# Shaping a minibinder against a Fur family regulator

The starting design was a 67-residue minibinder that laid its sheet against a largely helical patch of the target, a Fur family transcriptional regulator from a Rhodospirillaceae bacterium. All structures and binding effects here were computed, not measured, and may be mistaken.

Target sequence: MPCKDHEGCITTALEVADRICSEKQLKFTKLRKDILRMIWEEHVPQKAYDLLDKLQTTNHSAKPATVYRTLDFLLKNGFIHKVSSLNAFVGCSDPSNHEECYFLICDSCNEISEYCDPAISSAIRTITDKNQFMVLSTTLEIAGKCNECAQVLD

Starting binder: DYYLFVVVVNKNGDFKVAAIDADGLSEEEIIKLARREARKYFSNGTVIVEEEDEDEPFDLEFNLNDN

Modelled complex:
């Protein structure tokens, strides 16, 4: 579901992450929180080196591995997604259903809409079960034009 | 024990984070071990080796297929 209240979505994402980390007895450190916030603050997917540049403005000791270790933590716990076609990261709006989320990617402005829809997941499972195919991962990224960009081009 | 983080990033920007036990190893031995670890995941890319403590001066960066 697209985020319509940007500051509210950031606050909610951070609160959800904090709650999940507390339940799993994981540390939601200032660094992890700061990077998750940076990913959510931008309207477009963020690359690792974009995050490093931003982090270095407030933490001069930050190094590339600092960012990658944090991205690994955030990915493993379902707080962010990697958008393979853009080689970049976006926040996950529903970490509890992280595996059921799919992306609409605007080819003009690179804005991303995340949709977590069980009907799509069920259709994929029907196909894979029928073929006795063991799924290791699923990636569904749909490229197109958002309403705003489609109106400009037309 | 003396653990170092190994991050490998391929040309597509995919990455993996692992660790190696570098206790008693020279820099040359650390590079060899980190390269072996990184090759478990990718055939190309950049390998970054850093200490867990961000304030420590040790870090290495090299290409998987160099030297």
């Amino acid at each position: 579901m697209p985020c319509k209240d940007h500051e509210g979505c950031i606050t909610t994402a951070l609160e959800v992450a904090d709650r999940i980390c507390s339940e799993k007895q994981l540390k939601f450190t200032k660094l992890r929180k700061d990077i998750l916030r940076m990913i959510w603050e931008e309207h477009v997917p963020q690359k690792a080196y974009d995050l490093l540049d931003k982090l270095q403005t407030t933490n001069h000791s930050a190094k590339p591995a600092t960012v990658y270790r944090t991205l690994d933590f955030l990915l493993k716990n379902g707080f962010i997604h990697k958008v393979s076609s853009l080689n970049a990261f976006v926040g996950c709006s529903d970490p509890s259903n992280h595996e059921e989320c799919y992306f609409l990617i605007c080819d003009s402005c690179n804005e991303i809409s995340e949709y977590c829809d069980p009907a799509i997941s069920s259709a994929i499972r029907t196909i894979t079960d029928k073929n006795q195919f063991m799924v290791l991962s699923t990636t569904l990224e749909i490229a197109g034009k958002c309403n705003e960009c489609a109106q400009v081009l037309d | 024990d003396y653990y170092l983080f190994v991050v490998v990033v391929n040309k597509n920007g995919d990455f993996k984070v692992a660790a190696i036990d570098a206790d008693g190893l020279s820099e040359e031995e650390i590079i060899k071990l980190a390269r072996r670890e990184a090759r478990k995941y990718f055939s190309n890319g950049t390998v970054i080796v850093e200490e867990e403590d961000e304030d420590e001066p040790f870090d290495l960066e090299f290409n998987l297929n160099d030297n």

Binder F15, on the second strand, nestled among target Y68, L71, D72, L75 and F89. Beside it, binder F5, V7, V9 and V17 together covered target A65, Y68, R69 and D72. Polar contacts ringed this area, including salt bridges from binder D14 to target K82 and from binder D59 to target K63. This design served as the current lead until another outranked it.

## 1. Positions 15, 48 and 50

The first design changed F to L at position 15, I to M at position 48 and E to K at position 50. F15 had occupied the patch around target L71, I48 had grazed target P64 and A65, and E50 had rested on target K63 and A65.

It ranked far worse, with no reliable placement on the target. Leucine may have underfilled the patch, or the new lysine may have repelled target K63.

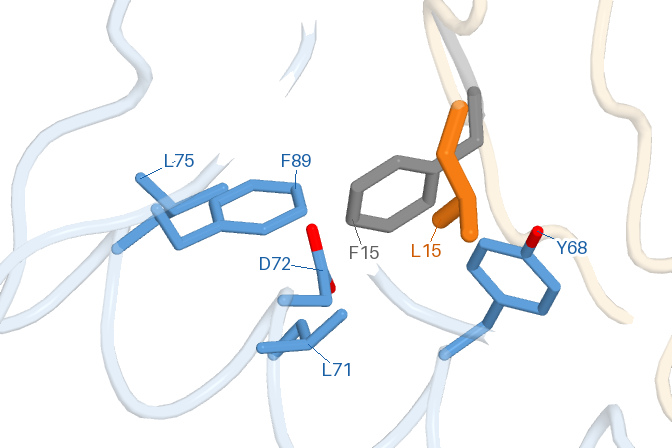
F to L at position 15, overlaid on the earlier pose, with the old side chain gray, the new one orange, and target Y68, L71, D72, L75 and F89 blue. Dashes in these pictures mark polar contacts in a single prediction; some don't hold up in repeat predictions, and the text doesn't count them.

## 2. Position 28

Next came E to K at position 28, a site on the binder's helix with no lasting target contact. Computed binding was essentially unchanged, and the current lead stayed. Lysine found no partner either, which probably explains why reversing the charge mattered so little.

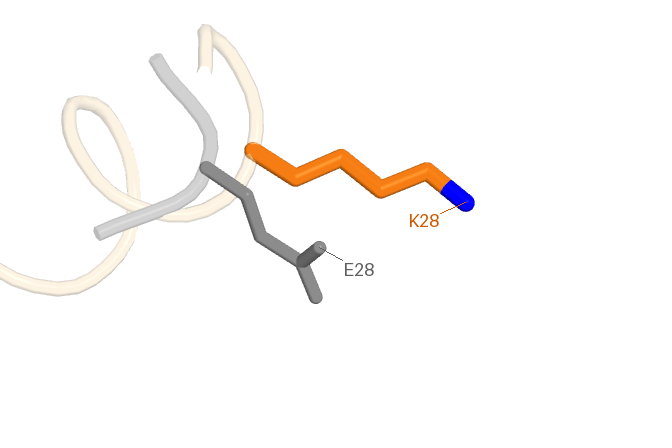
E to K at position 28, with no target residue near enough to show.

## 3. Positions 12, 15 and 57

This design combined N to T at position 12, F to M at position 15 and P to E at position 57. The N12 backbone had hydrogen-bonded to target N87, F15 had filled its hydrophobic patch, and P57 had brushed target K63.

The set was predicted to impair binding severely and gave no dependable pose. Perhaps flexible methionine, although hydrophobic, could not replace a flat, rigid ring.

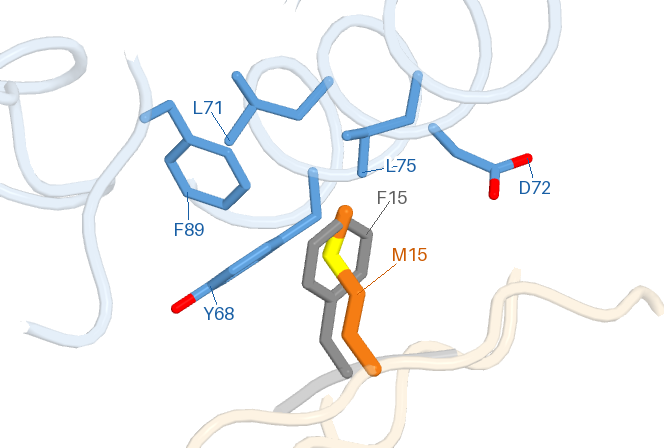
F to M at position 15, beside target Y68, L71, D72, L75 and F89.

## 4. Position 1

The substitution D to G at position 1 removed a terminal side chain that had not engaged the target. The design ranked about level with the current lead and was not kept. Glycine also stayed out of the interface, suggesting that this end contributed little.

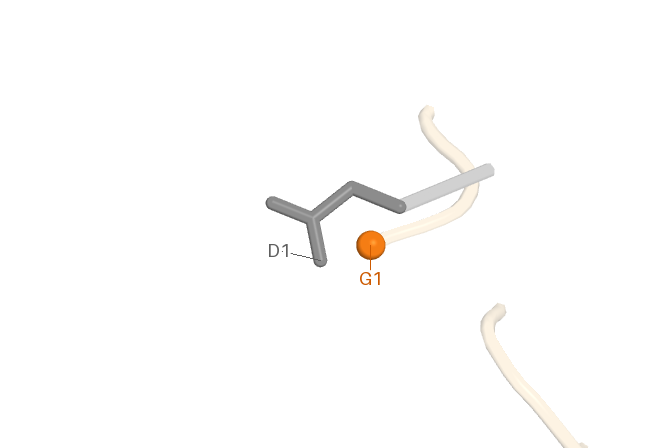
D to G at position 1, with no target residue in range.

## 5. Positions 5, 17, 50 and 54

Here the substitutions were F to E at position 5, V to P at position 17, E to D at position 50 and E to Q at position 54. F5 had leaned on target R69, V17 on target Y68, R69 and D72, and E50 on target K63 and A65. E54 had hydrogen-bonded to target T66.

The combination was computed to be roughly neutral, leaving the current lead in place. E5 formed a salt bridge with target R69, and D50 hydrogen-bonded to the backbone of target A65. However, P17 retained only target D72, and Q54 disengaged. Gains and losses may have cancelled.

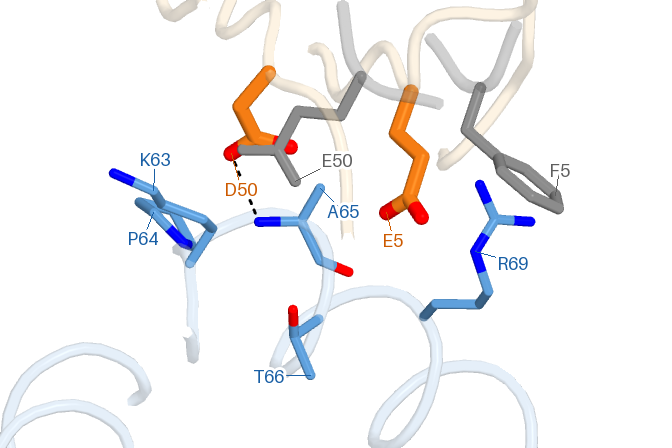
E to D at position 50 and F to E at position 5, with target K63, P64, A65, T66 and R69.

## 6. Position 51

Changing E to D at position 51 shortened a loop residue that had no persistent target partner. Predicted binding held steady, and the substitution was left behind. Aspartate kept the charge and likewise made no steady contact, so side-chain length seemed unimportant here.

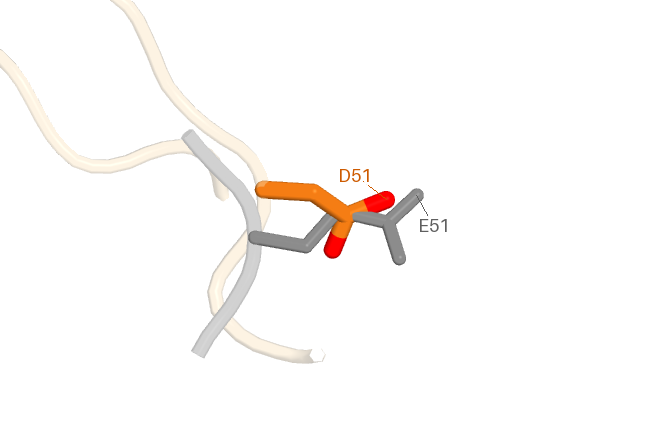
E to D at position 51, with no target residue close enough to draw.

## 7. Positions 15, 48, 54 and 59

This design carried F to N at position 15, I to R at position 48, E to R at position 54 and D to E at position 59. F15 had sat in its patch, I48 had skimmed target P64 and A65, and E54 and D59 had bonded to target T66 and K63, respectively.

Computed binding went down steeply, and no convincing complex emerged. Polar asparagine probably suited the hydrophobic patch poorly, and added arginines may have been unwelcome near target K63 and R69.

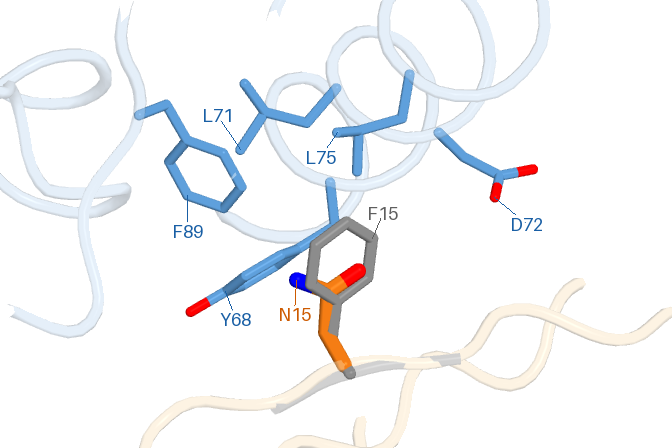
F to N at position 15, overlaid on the earlier pose beside target Y68, L71, D72, L75 and F89.

## 8. Position 54

The next substitution was E to P at position 54, in the loop after the third strand. The glutamate had lain against target T66 and hydrogen-bonded to it.

The design was predicted to bind more tightly and became the current lead. The P54 backbone hydrogen-bonded to target K63, and binder I48 settled onto target Y68, while binder N12 lost its bond to target N87. Proline restricts backbone motion and may have held the loop in a useful shape.

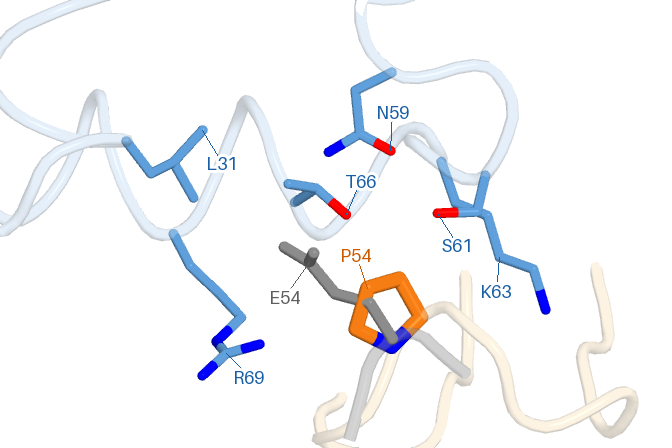
E to P at position 54, with target L31, N59, S61, K63, T66 and R69.

## 9. Positions 5, 12, 13 and 14

This design changed F to Y at position 5, N to L at position 12, G to D at position 13 and D to N at position 14. F5 had contacted target R69, N12 and G13 had grazed target K82 and N87, and D14 had paired with target K82.

It was computed to be strongly unfavorable, and its placement was uncertain. Neutralizing D14 would remove the salt bridge, while replacing glycine may have strained the turn into the second strand.

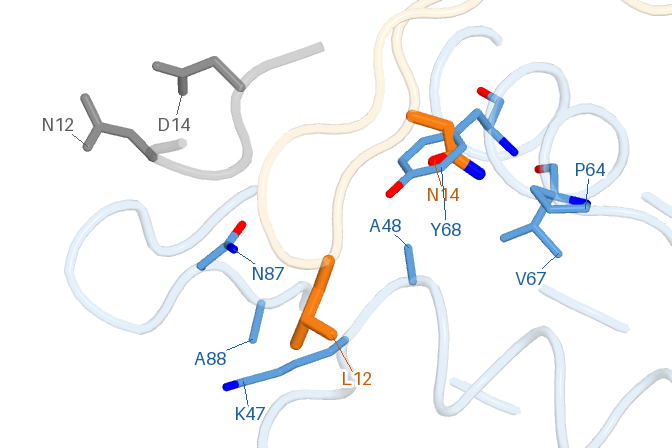
N to L at position 12 and D to N at position 14, overlaid on the earlier pose, with target residues including P64, Y68 and N87.

## 10. Positions 9, 12 and 54

Then came V to M at position 9, N to Q at position 12 and P to D at position 54. V9 had pressed against target Y68, N12 had lightly met target K82 and N87, and the P54 backbone had bonded to target K63.

The design ranked far worse and lacked a trustworthy pose. Losing proline may have loosened the loop, and methionine may have crowded target Y68.

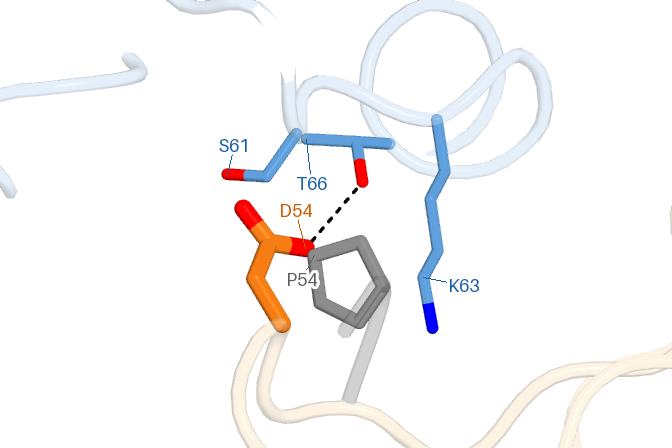
P to D at position 54, near target S61, K63 and T66.

## 11. Position 28

E to K at position 28 was tried again, now alongside P54, with the glutamate still outside the interface. The ranking hardly moved, and the current lead remained. Lysine again made no lasting contact, consistent with a site remote from the binding surface.

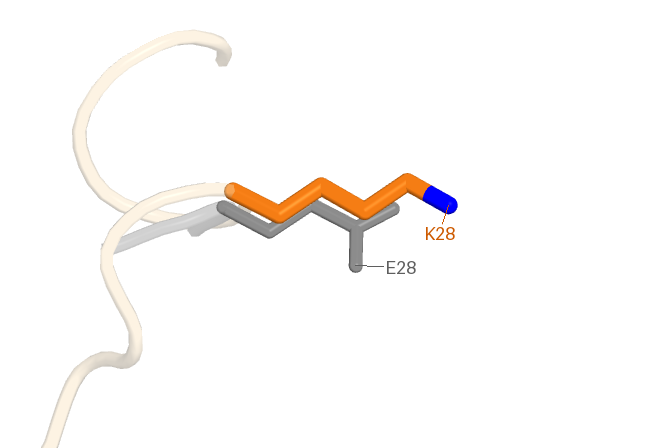
E to K at position 28, without any target residue nearby to draw.

## 12. Positions 5, 14, 17 and 57

This design joined F to Q at position 5, D to E at position 14, V to Y at position 17 and P to Y at position 57. F5 had touched target R69, D14 had paired with target K82, V17 had covered target Y68, R69 and D72, and P57 had skimmed target K63.

It was predicted to bind much more weakly, with no clear docking arrangement. Tyrosine at 17 may have been too bulky against the target helix, and the longer acid at 14 may have misplaced its charge.

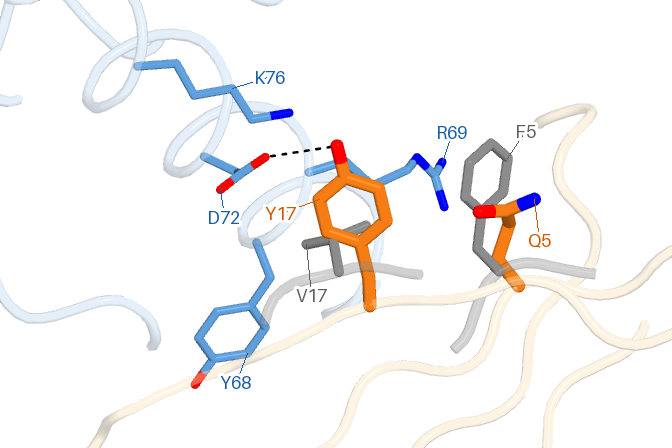
V to Y at position 17 and F to Q at position 5, with target Y68, R69, D72 and K76.

## 13. Positions 5, 12, 19 and 23

The substitutions here were F to A at position 5, N to K at position 12, A to S at position 19 and D to E at position 23. F5 had rested on target R69, and N12 had brushed target K82 and N87. The other two had no regular partners.

Computed binding went up, making this the current lead. A5 only grazed target R69, K12 only grazed target N87, and S19 and E23 stayed unengaged. Elsewhere, the binder's G13 backbone bonded to target K82, and binder E52 settled against target R69. A smaller residue at 5 may have let the sheet reseat, but no substitution could be credited alone.

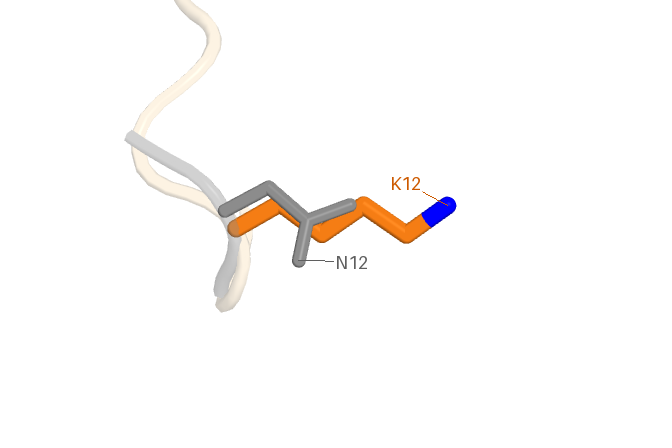
N to K at position 12, with no target residue close enough to appear.

## 14. Positions 48, 50 and 52

This design changed I to Y at position 48, E to Q at position 50 and E to M at position 52. I48 had leaned on target Y68, and E50 had contacted target K63 and bonded to the backbone of target A65. E52 had met target R69 through packing and a backbone hydrogen bond.

The set was predicted to improve binding and became the current lead. Y48 lay against target P64 and A65, while Q50 contacted target A65 and hydrogen-bonded to target R69. M52 kept the backbone bond. Binder A5 and V7 also closed onto target R69, and the K12 backbone bonded to target N87, although binder G13, D55 and E56 lost hydrogen bonds. Better coverage of the target helix plausibly outweighed those losses.

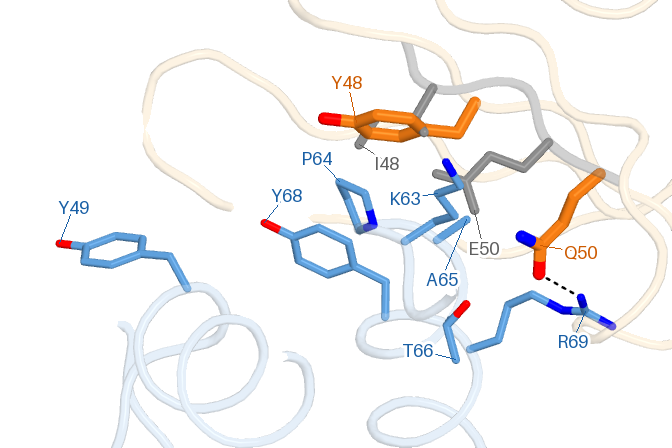
E to Q at position 50 and I to Y at position 48, with target residues including P64, A65, Y68 and R69.

## 15. Positions 7, 48, 51 and 54

Next were V to E at position 7, Y to V at position 48, E to Q at position 51 and P to L at position 54. V7 had nestled against target A65, Y68 and R69, and Y48 against target P64 and A65. The E51 backbone had bonded to target R69, while P54 by now only skimmed target L31, T66 and R69.

Computed binding fell sharply, leaving no credible pose. Burying a charge at 7 was a plausible cause, possibly compounded by losing the tyrosine's surface and the proline's stiffness.

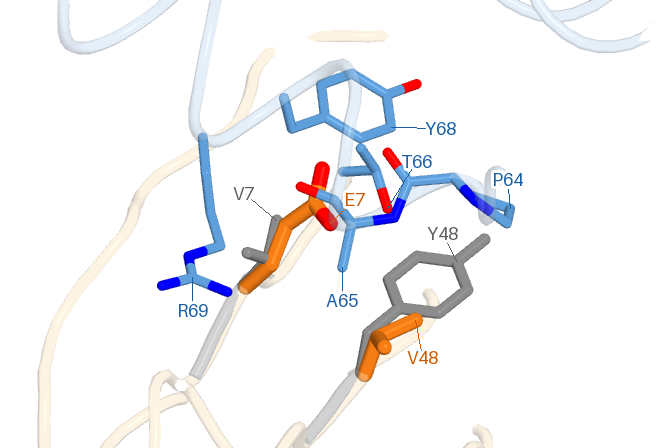
V to E at position 7 and Y to V at position 48, overlaid on the earlier pose with target P64, A65, T66, Y68 and R69.

## 16. Positions 28, 42 and 64

This design combined E to K at position 28, F to Y at position 42 and L to I at position 64, all binder sites without sustained target contact. It ranked about the same and was not adopted. The new residues also stayed clear, presumably leaving the interface undisturbed.

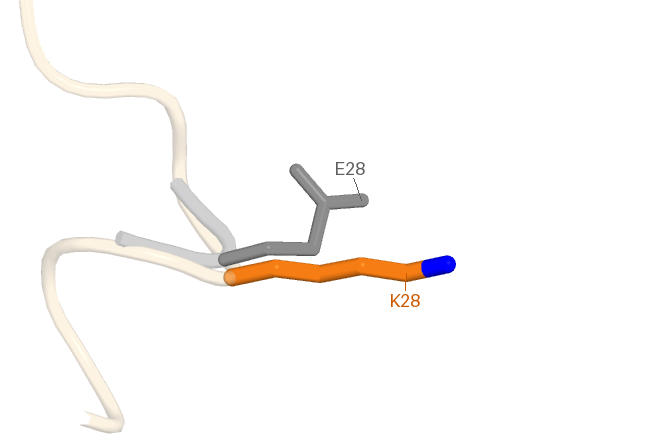
E to K at position 28, with no target residue within drawing distance.

## 17. Positions 13, 14 and 15

The second strand received G to T at position 13, D to N at position 14 and F to I at position 15. G13 had brushed target N87, D14 had paired with target K82, and F15 had filled its usual patch.

The design was computed to be highly unfavorable and could not be placed reliably. Losing the ring and the neighboring charge together probably undermined this strand's hold.

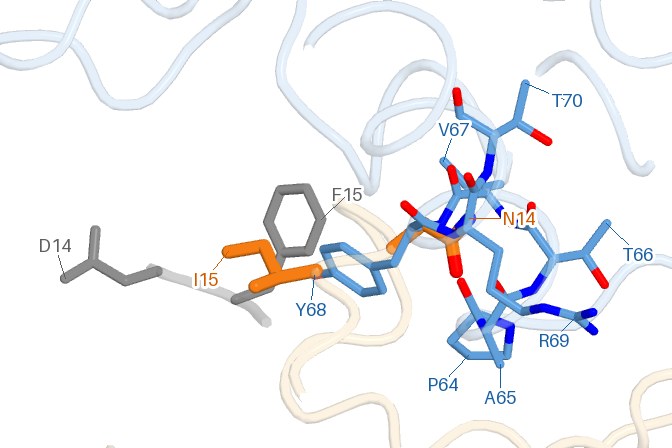
F to I at position 15 and D to N at position 14, overlaid on the earlier pose with target P64 through T70.

## What the predictions favored

Design 14 was the best overall, carrying the substitutions of designs 8, 13 and 14. It ranked far better than the start, with a confidently predicted interface.

Final binder: DYYLAVVVVNKKGDFKVASIDAEGLSEEEIIKLARREARKYFSNGTVYVQEMDPDEPFDLEFNLNDN

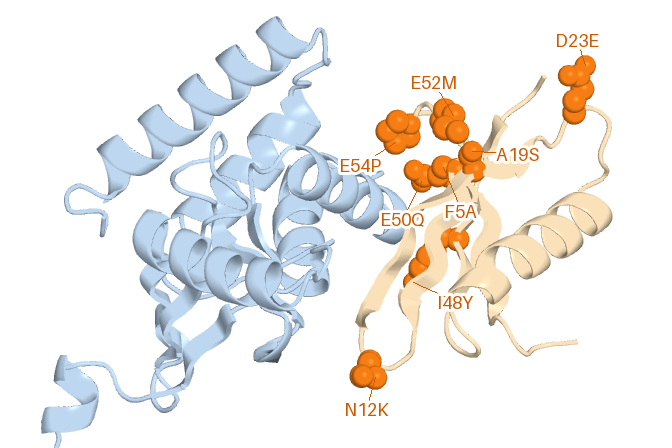
The final complex, with the target pale blue, the binder pale orange, and side chains that differ from the start as orange spheres.

The predictions favored phenylalanine at binder position 15, against target Y68, L71, D72, L75 and F89, with aspartate at 14 reaching target K82. Every design replacing either ranked far worse, though neither was ever changed alone. Compact valines at binder positions 7, 9 and 17 lined the target helix.

Around that core, the predictions favored proline at binder position 54, the only gain traced to a single substitution. Tyrosine at 48 over target P64 and A65, glutamine at 50 bonding to target R69, and alanine at 5 belonged to favorable combinations.

The predictions argued against losing the ring at binder position 15 and, more tentatively, against replacing G13 or D14, burying charge at 7, or adding bulk at 9 or 17. Substitutions confined to sites away from the interface made little computed difference.